# Antibody Fv mutations at the interface with an anti-sigma factor antagonist

The target was a bacterial anti-sigma factor antagonist: MTPLGDVSSMDTPTESITVTALPRVVDGLTAARLKKTFRNHIDGGRFLHIVDMLQVEMLDSTGLGALIAALRSVREVGGTVRLVAANPQILKILHLTALDKIFSIHASIEEARERFATTNVRHSA

The starting Fv, numbered sequentially along each chain, was: VH: QVQLVQSGAEVKKPGASVKVSCKASGYTATDYKIHWVRQAPGQGLEWIGKIDSSRNFTHFNQKFEDRATLTVDRSTSTVYMELSSLRSEDTAVYYCAKQEDDSLAYWGQGTTVTVSS VL: DIQMTQSPSSLSASVGDRVTITCRTSGNVFGYLAWYQQKPGKAPKLLIYNANNLADAVPSRFSGSGSGTDYTLTISSLQPEDFATYYCQHDFDLPWTFGGGTKVEIK

Backbone model:
């Protein structure tokens, strides 16, 4: 059994969680900034993400489309995204668009962090 | 104008490995996002996996995860797909395809891999 | 994994006919859906990306539509060179998957 002087490059990404808080209004301008933010995080080796939607009060169709594109960009490189939302109007949008079937939704950031810890304990890469 | 040229046909025995090359040419590649897709005789298209050379990232269909390897040689602009522990059901045409934005816009000509005793 | 169901699996049509091929996905792909044409012995060719965008150099008789889990490829006036097999493919989430294909035969 040859010990690896270098280990899989996955050791660093599995240890850090990135929290991105969305603003009160998510529209086309917010979406452009969000896309850049996720790209920078992915380029920096960040693959575990919490998207905090607790402050979101308005999410128009342009903002929703861009949010989906940003979330997709994390999953395209094998990352994991957990959503945090409690606003009934936002939860209804997530349900009607079926995003709640694709992404785990949690009531608090702490709950989302706990779910990453449970998953990462069983899967240390 | 991107072109993908693949290595020639291969005949292998069960248990062997095959390594197929995909050489890219063109002016536009700052990143190579190369996907591999296969097609068994008379069957549809099956996605094998992808390599994102700019992020040194690979991902595989779970079916191939423990048998497939994707690598890149940037000096020759060539991506390699290696499939090990070959079985007769791996007989197929193997395609490389380059991702542009959200689609597979450029395809290699295909490499026939035949696995038989 | 998101499964893709194409229908019909094959069809026969005459030159000039309007042909419609459908692709149903097992989960929402949010318009991240492409259509490919494949002729015997050739690699697939991209026709439509992001559900409704025509790829470069593809004739305007081809169009794509749909949203959610239901997508459609339409050939408005079938030509002899359109004899081929057509595949839908989603690129929303990993793994990417293809539909089973629709073989279009010219009468």

All structures and outcomes described here were predicted computationally, and none was tested by experiment.

## Heavy CDR-H2 and light CDR-L2

In round 1, heavy Arg55Phe with heavy Phe57Tyr scored far below the starting design. Heavy Arg55 had lain against target Ile42 and formed a salt bridge with target Asp43, while heavy Phe57 covered target Val77 and Gly78. The variant could not be placed reliably. Phenylalanine offers no polar group to an aspartate, which may explain the loss.

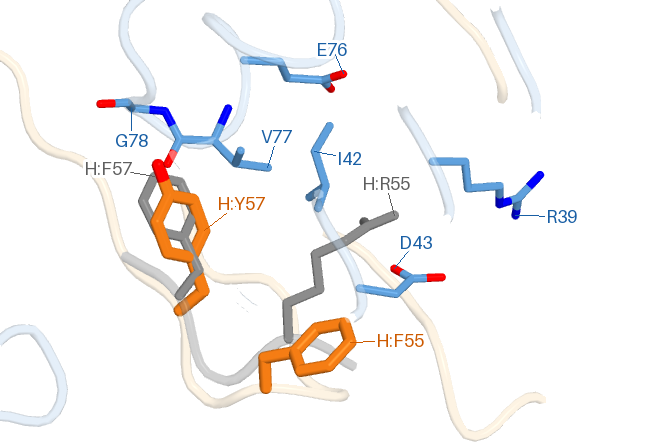
Heavy Arg55Phe and Phe57Tyr are overlaid on the earlier pose near target Ile42, Asp43 and Val77, with old side chains gray, new ones orange and target residues blue. Dashes in these pictures mark polar contacts in a single prediction; the description keeps to bonds found in a majority of the models.

Round 2 paired heavy Ser54Lys with heavy Arg55Phe, and predicted affinity fell sharply. Heavy Ser54 had made no stable contact, and the variant had no dependable binding mode. Removal of the salt bridge to target Asp43, shared with round 1, was a plausible cause.

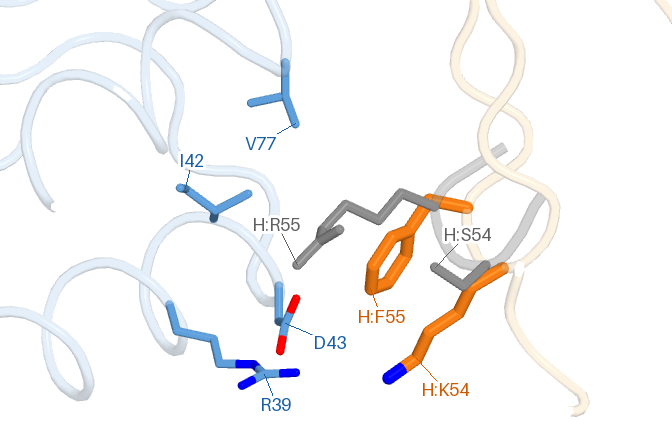
Heavy Ser54Lys and Arg55Phe are overlaid on the earlier pose beside target Arg39, Ile42 and Asp43.

With heavy Phe57Tyr and light Asn52Asp, the round 3 variant was predicted to bind much more weakly. Its placement was uncertain. Light Asn52 had no consistent partner, and tyrosine preserved the ring that had covered target Val77 and Gly78, so the contacts did not explain the result.

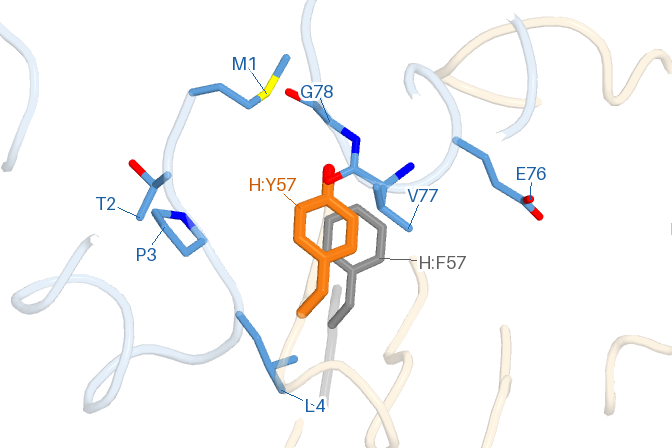
Heavy Phe57Tyr is shown with target Glu76, Val77, Gly78 and the target's N-terminal residues.

## Heavy CDR-H2 and CDR-H3

Round 4 introduced heavy Ser54Lys and heavy Gln99Glu, leaving predicted affinity about unchanged, and neither was kept. The lysine formed a salt bridge with target Asp43. Heavy Gln99 had hydrogen-bonded to target Glu76, whereas glutamate set a like charge beside it. The Fv also shifted, and heavy Asp102 came close to the same target glutamate. Attraction at one site may have offset repulsion at the other.

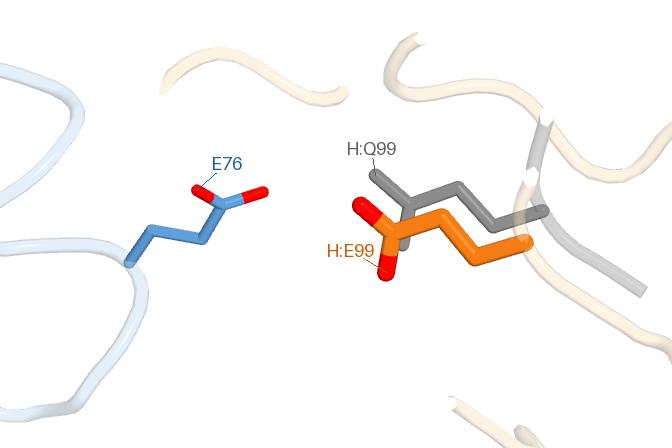
Heavy Gln99Glu is shown beside target Glu76.

## Light-chain aromatics and the salt bridges

Light Phe30Asn and light Phe92Tyr, in round 5, were expected to reduce affinity greatly. Light Phe30 had rested on target Ile68, Leu99 and Ile102, and light Phe92 on target Arg72 and Ile102. No reliable complex emerged. Both mutations added polarity near a hydrophobic patch, which probably suited it poorly, although their effects could not be separated.

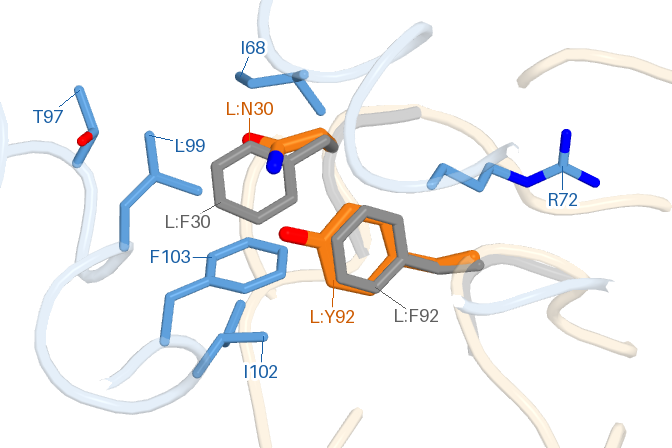
Light Phe30Asn and Phe92Tyr are overlaid on the earlier pose near target Ile68, Arg72, Leu99 and Ile102.

Round 6 combined heavy Asp102Glu with light Tyr32Phe and scored far below the starting design. Both original residues had engaged target Arg72, the aspartate through a salt bridge and the tyrosine through packing. The new contacts could not be assigned. A longer acid or a missing hydroxyl may have disturbed the fit around this arginine, conservative though both mutations were.

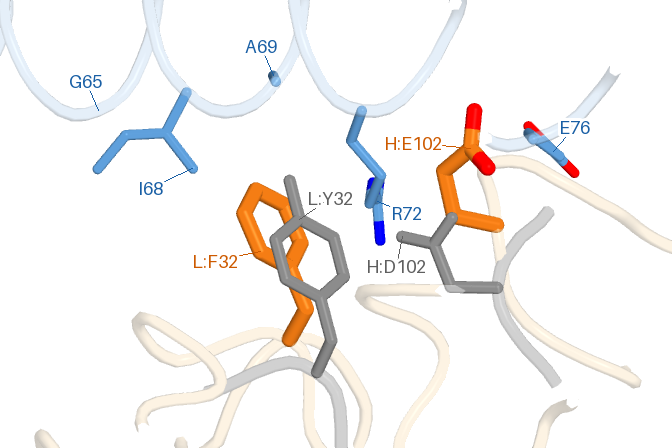
Heavy Asp102Glu and light Tyr32Phe appear with target Ile68, Ala69, Arg72 and Glu76.

After heavy Lys50Thr and light Asp93Glu in round 7, predicted affinity fell steeply. Heavy Lys50 had formed a salt bridge with target Glu76, and light Asp93 another with target Arg75. The variant's orientation was unresolved. Threonine removed one charge and glutamate lengthened the reach of the other, so both pairings may have suffered.

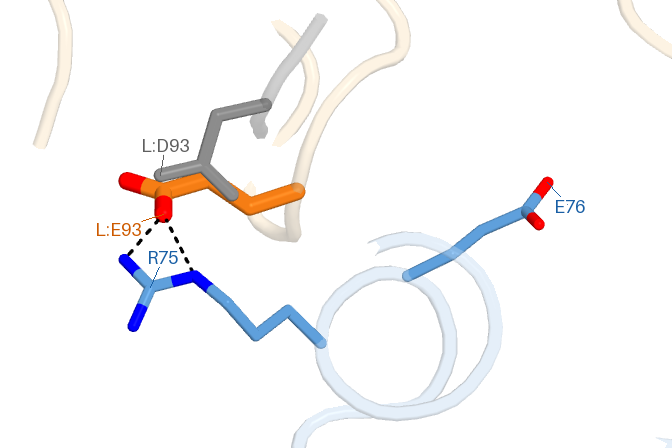
Light Asp93Glu is shown near target Arg75 and Glu76.

Round 8, with heavy Arg55Asp and light Phe30Ile, gave a variant predicted to bind far more weakly. It had no trustworthy pose. Judging from the earlier contacts, aspartate would have faced a like charge at target Asp43, and isoleucine might have covered target Ile68, Leu99 and Ile102 less fully than the ring had.

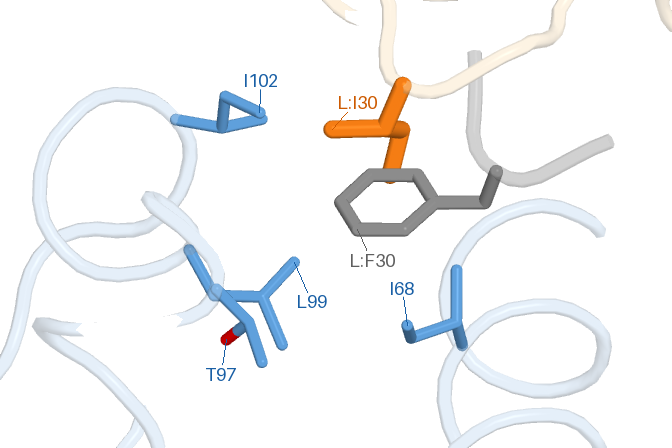
Light Phe30Ile appears with target Ile68, Thr97, Leu99 and Ile102.

## The CDR-H2 tip and other loop positions

In round 9, heavy Arg55Tyr with heavy Phe57Tyr scored above the starting design, and the variant became the best design so far. Heavy Tyr55 replaced the salt bridge with hydrogen bonds to target Arg39 and Asp43, lay against target Ile42 and Val77, and made a backbone hydrogen bond with target Arg122. Heavy Tyr57 still covered target Val77 and Gly78, and heavy Lys50 gained a hydrogen bond to the backbone of target Glu76.

This variant differed from that of round 1 only by the hydroxyl at heavy position 55. That group probably let the ring occupy a hydrophobic surface while satisfying its polar edge. Whether heavy Tyr57 also helped was not established.

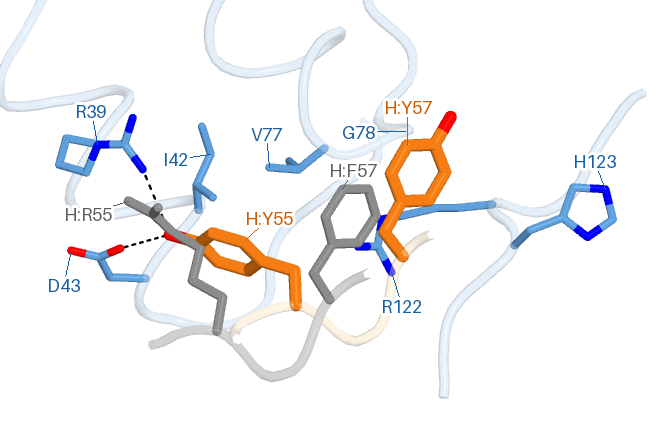
Heavy Arg55Tyr and Phe57Tyr are shown with target Arg39, Ile42, Asp43, Val77, Gly78 and Arg122.

Round 10 added heavy Ser54Lys and heavy Ser103Pro; predicted affinity rose, and both were carried forward. Neither serine had made a lasting contact. The lysine formed a salt bridge with target Asp43, though it also approached the like charge of target Arg39. The proline had no steady partner, and heavy Asp102 lost its salt bridge to target Arg72. Proline restricts the backbone and may have favored a useful CDR-H3 shape, but the contacts did not clearly account for the gain.

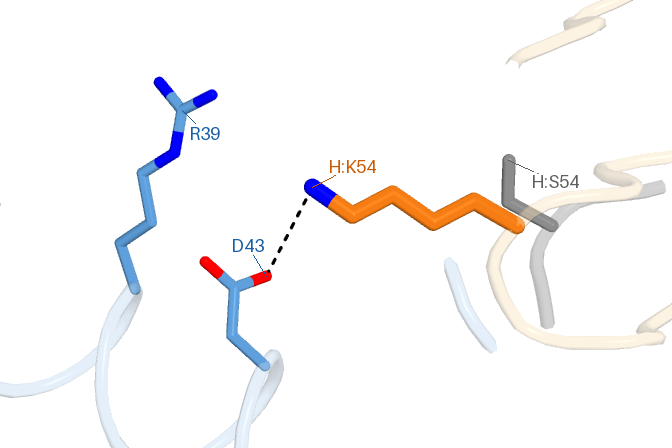
Heavy Ser54Lys is shown beside target Arg39 and Asp43.

Heavy Tyr57Asn and heavy Thr58Tyr, in round 11, scored far below the best design so far. Heavy Tyr57 had covered target Val77 and Gly78, and heavy Thr58 had rested against target Ala125. No convincing arrangement was found for the variant. Asparagine probably supplied too little nonpolar surface, while the new tyrosine may have crowded the target's C-terminus.

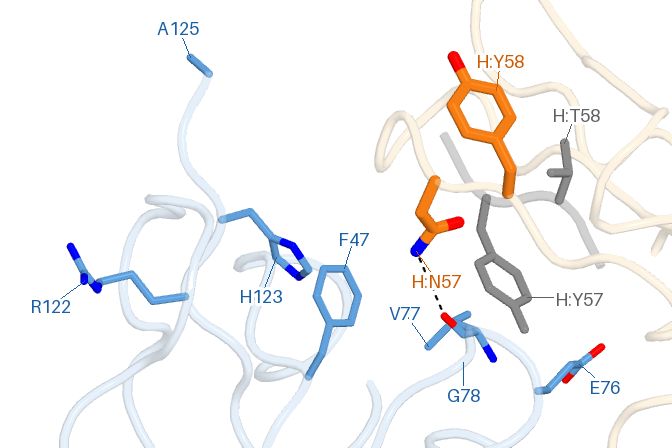
Heavy Tyr57Asn and Thr58Tyr appear with target Phe47, Val77, Gly78 and Ala125.

Round 12 brought heavy Asn56Pro and light Asp93Asn, which were expected to reduce affinity substantially. Heavy Asn56 had shared a main-chain hydrogen bond with target Ala125, and light Asp93 had paired with target Arg75. The new geometry was uncertain. Proline lacks a backbone amide hydrogen and asparagine lacks a charge, so either interaction could have been compromised.

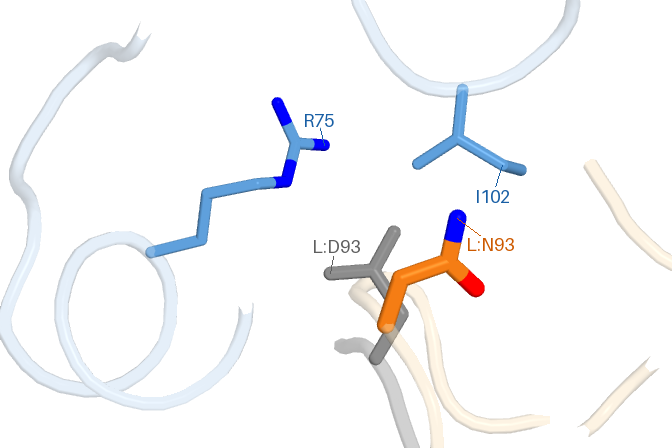
Light Asp93Asn is shown near target Arg75 and Ile102.

With heavy Tyr57Ala and light Phe30Tyr, the round 13 variant was predicted to bind more weakly. Alanine gave up the packing against target Val77 and Gly78 and only grazed target Ser124. Light Phe30 had contacted target Ile68, Thr97 and Leu99; the tyrosine lay against target Ile68, Leu99 and Ile102 and hydrogen-bonded to the backbone of target Thr97. Since that patch stayed covered, the missing heavy-chain ring seemed the likelier cause.

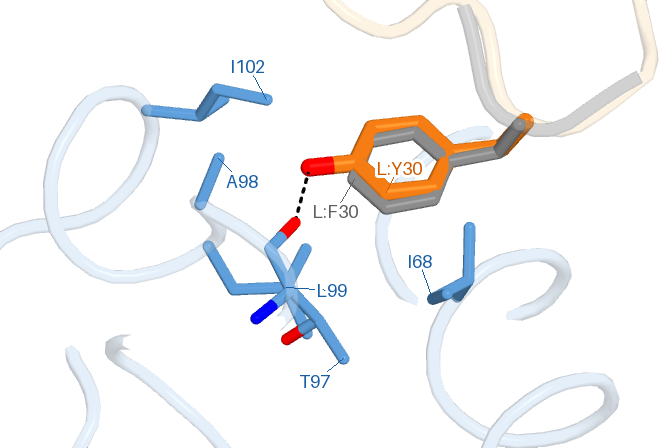
Light Phe30Tyr appears with target Ile68, Thr97, Leu99 and Ile102.

Round 14 tested heavy Asn56His with heavy Gln99Tyr, and predicted affinity fell a long way. Histidine lost the main-chain hydrogen bond to target Ala125, merely brushing it and target Ser124. At heavy position 99, the hydrogen bond moved from target Glu76 to target Arg72. The Fv shifted, and light Leu94 lost contact with target Glu76. The bulkier tyrosine may have displaced the Fv, although the histidine could also have contributed.

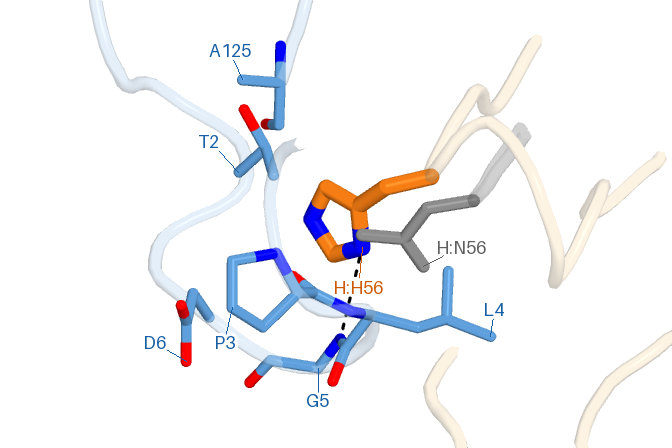
Heavy Asn56His is shown with target Ala125 and target residues Thr2 to Asp6.

## Light CDR-L1 and CDR-L3, heavy CDR-H1 and CDR-H2

In round 15, light Tyr32Ala and light Asp93Tyr scored far below the best design so far. The variant could not be positioned with confidence. Alanine removed the ring that had lain against target Arg72, and tyrosine replaced the acid paired with target Arg75, presumably leaving both arginines less well accommodated.

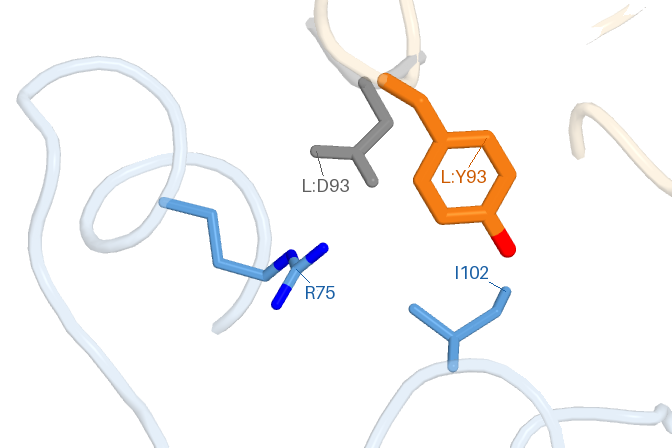
Light Asp93Tyr is overlaid on the earlier pose near target Arg75 and Ile102.

Heavy Ile34Met and heavy Lys54Ser, in round 16, scored about level with the best design so far and were not adopted. Neither residue at heavy position 34 made a stable contact. Restoring serine removed both the salt bridge to target Asp43 and the like-charge approach to target Arg39, effects that may have roughly cancelled. This hinted that heavy Pro103 had mattered in round 10, although the accompanying methionine prevented a clean comparison.

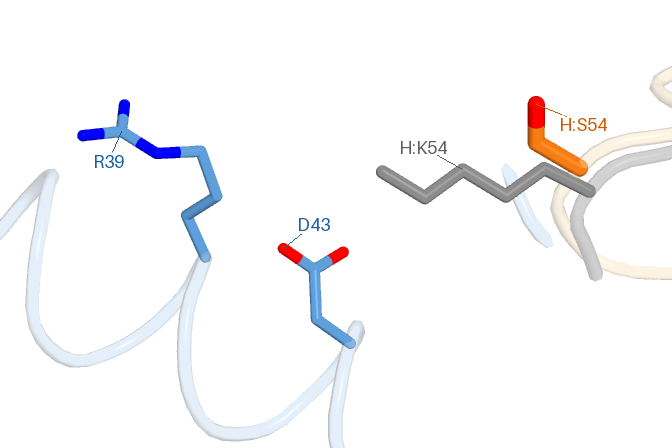
Heavy Lys54Ser is shown beside target Arg39 and Asp43.

Round 17 combined light Phe30Ser with light Asp93Ser, and predicted affinity dropped markedly. No well-defined complex was obtained. Small, neutral serines probably could replace neither the ring on target Ile68, Thr97 and Leu99 nor the charge facing target Arg75.

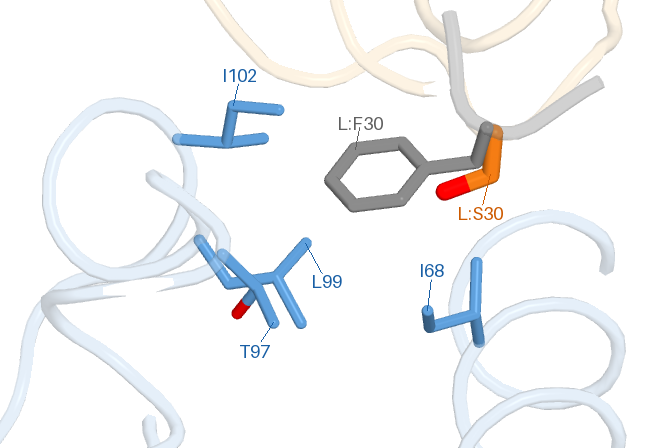
Light Phe30Ser appears with target Ile68, Thr97, Leu99 and Ile102.

## The whole interface

The best design overall came from round 10 and carried heavy Ser54Lys, Arg55Tyr, Phe57Tyr and Ser103Pro. It was predicted to bind much more tightly than the starting Fv, with moderate confidence in the modelled interface.

Its sequence was: VH: QVQLVQSGAEVKKPGASVKVSCKASGYTATDYKIHWVRQAPGQGLEWIGKIDSKYNYTHFNQKFEDRATLTVDRSTSTVYMELSSLRSEDTAVYYCAKQEDDPLAYWGQGTTVTVSS VL: DIQMTQSPSSLSASVGDRVTITCRTSGNVFGYLAWYQQKPGKAPKLLIYNANNLADAVPSRFSGSGSGTDYTLTISSLQPEDFATYYCQHDFDLPWTFGGGTKVEIK

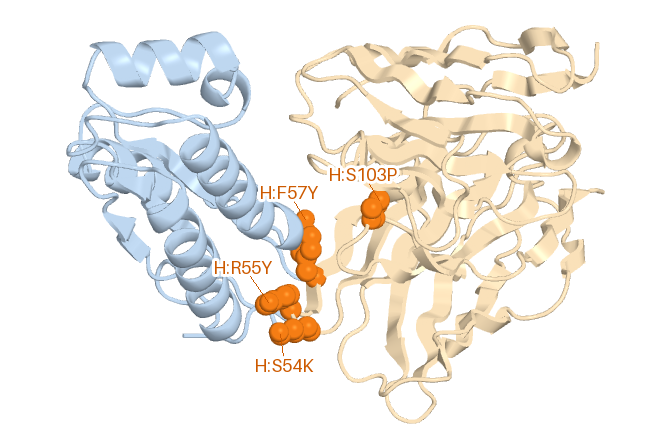
The final complex is shown with the target pale blue, the binder pale orange and side chains that differ from the start as orange spheres.

In the heavy chain, the predictions favored tyrosine at position 55, with its ring against target Ile42, Phe47 and Val77 and a hydrogen bond to target Asp43. They also favored an aromatic ring at heavy position 57, over target Val77 and Gly78. Heavy Asn56 and Thr58 held target Ala125, while heavy Lys50 and Gln99 supplied hydrogen bonds to target Glu76. Heavy Lys54 appeared dispensable, and any benefit of heavy Pro103 was probably indirect.

In the light chain, the predictions favored the starting residues: aromatic Phe30 and Phe92 on the hydrophobic patch around target Ile68, Tyr32 and acidic Asp91 at target Arg72, acidic Asp93 at target Arg75, and nonpolar Leu94 against target Glu76.

They disfavored phenylalanine or aspartate at heavy position 55, small side chains at heavy position 57, loss of the ring at light position 30, and every replacement tried at light positions 32 and 93. Because mutations came in pairs, most of these preferences remained inferences. The clearest was at heavy position 55, where the predictions favored a side chain that combined aromatic packing with hydrogen bonding.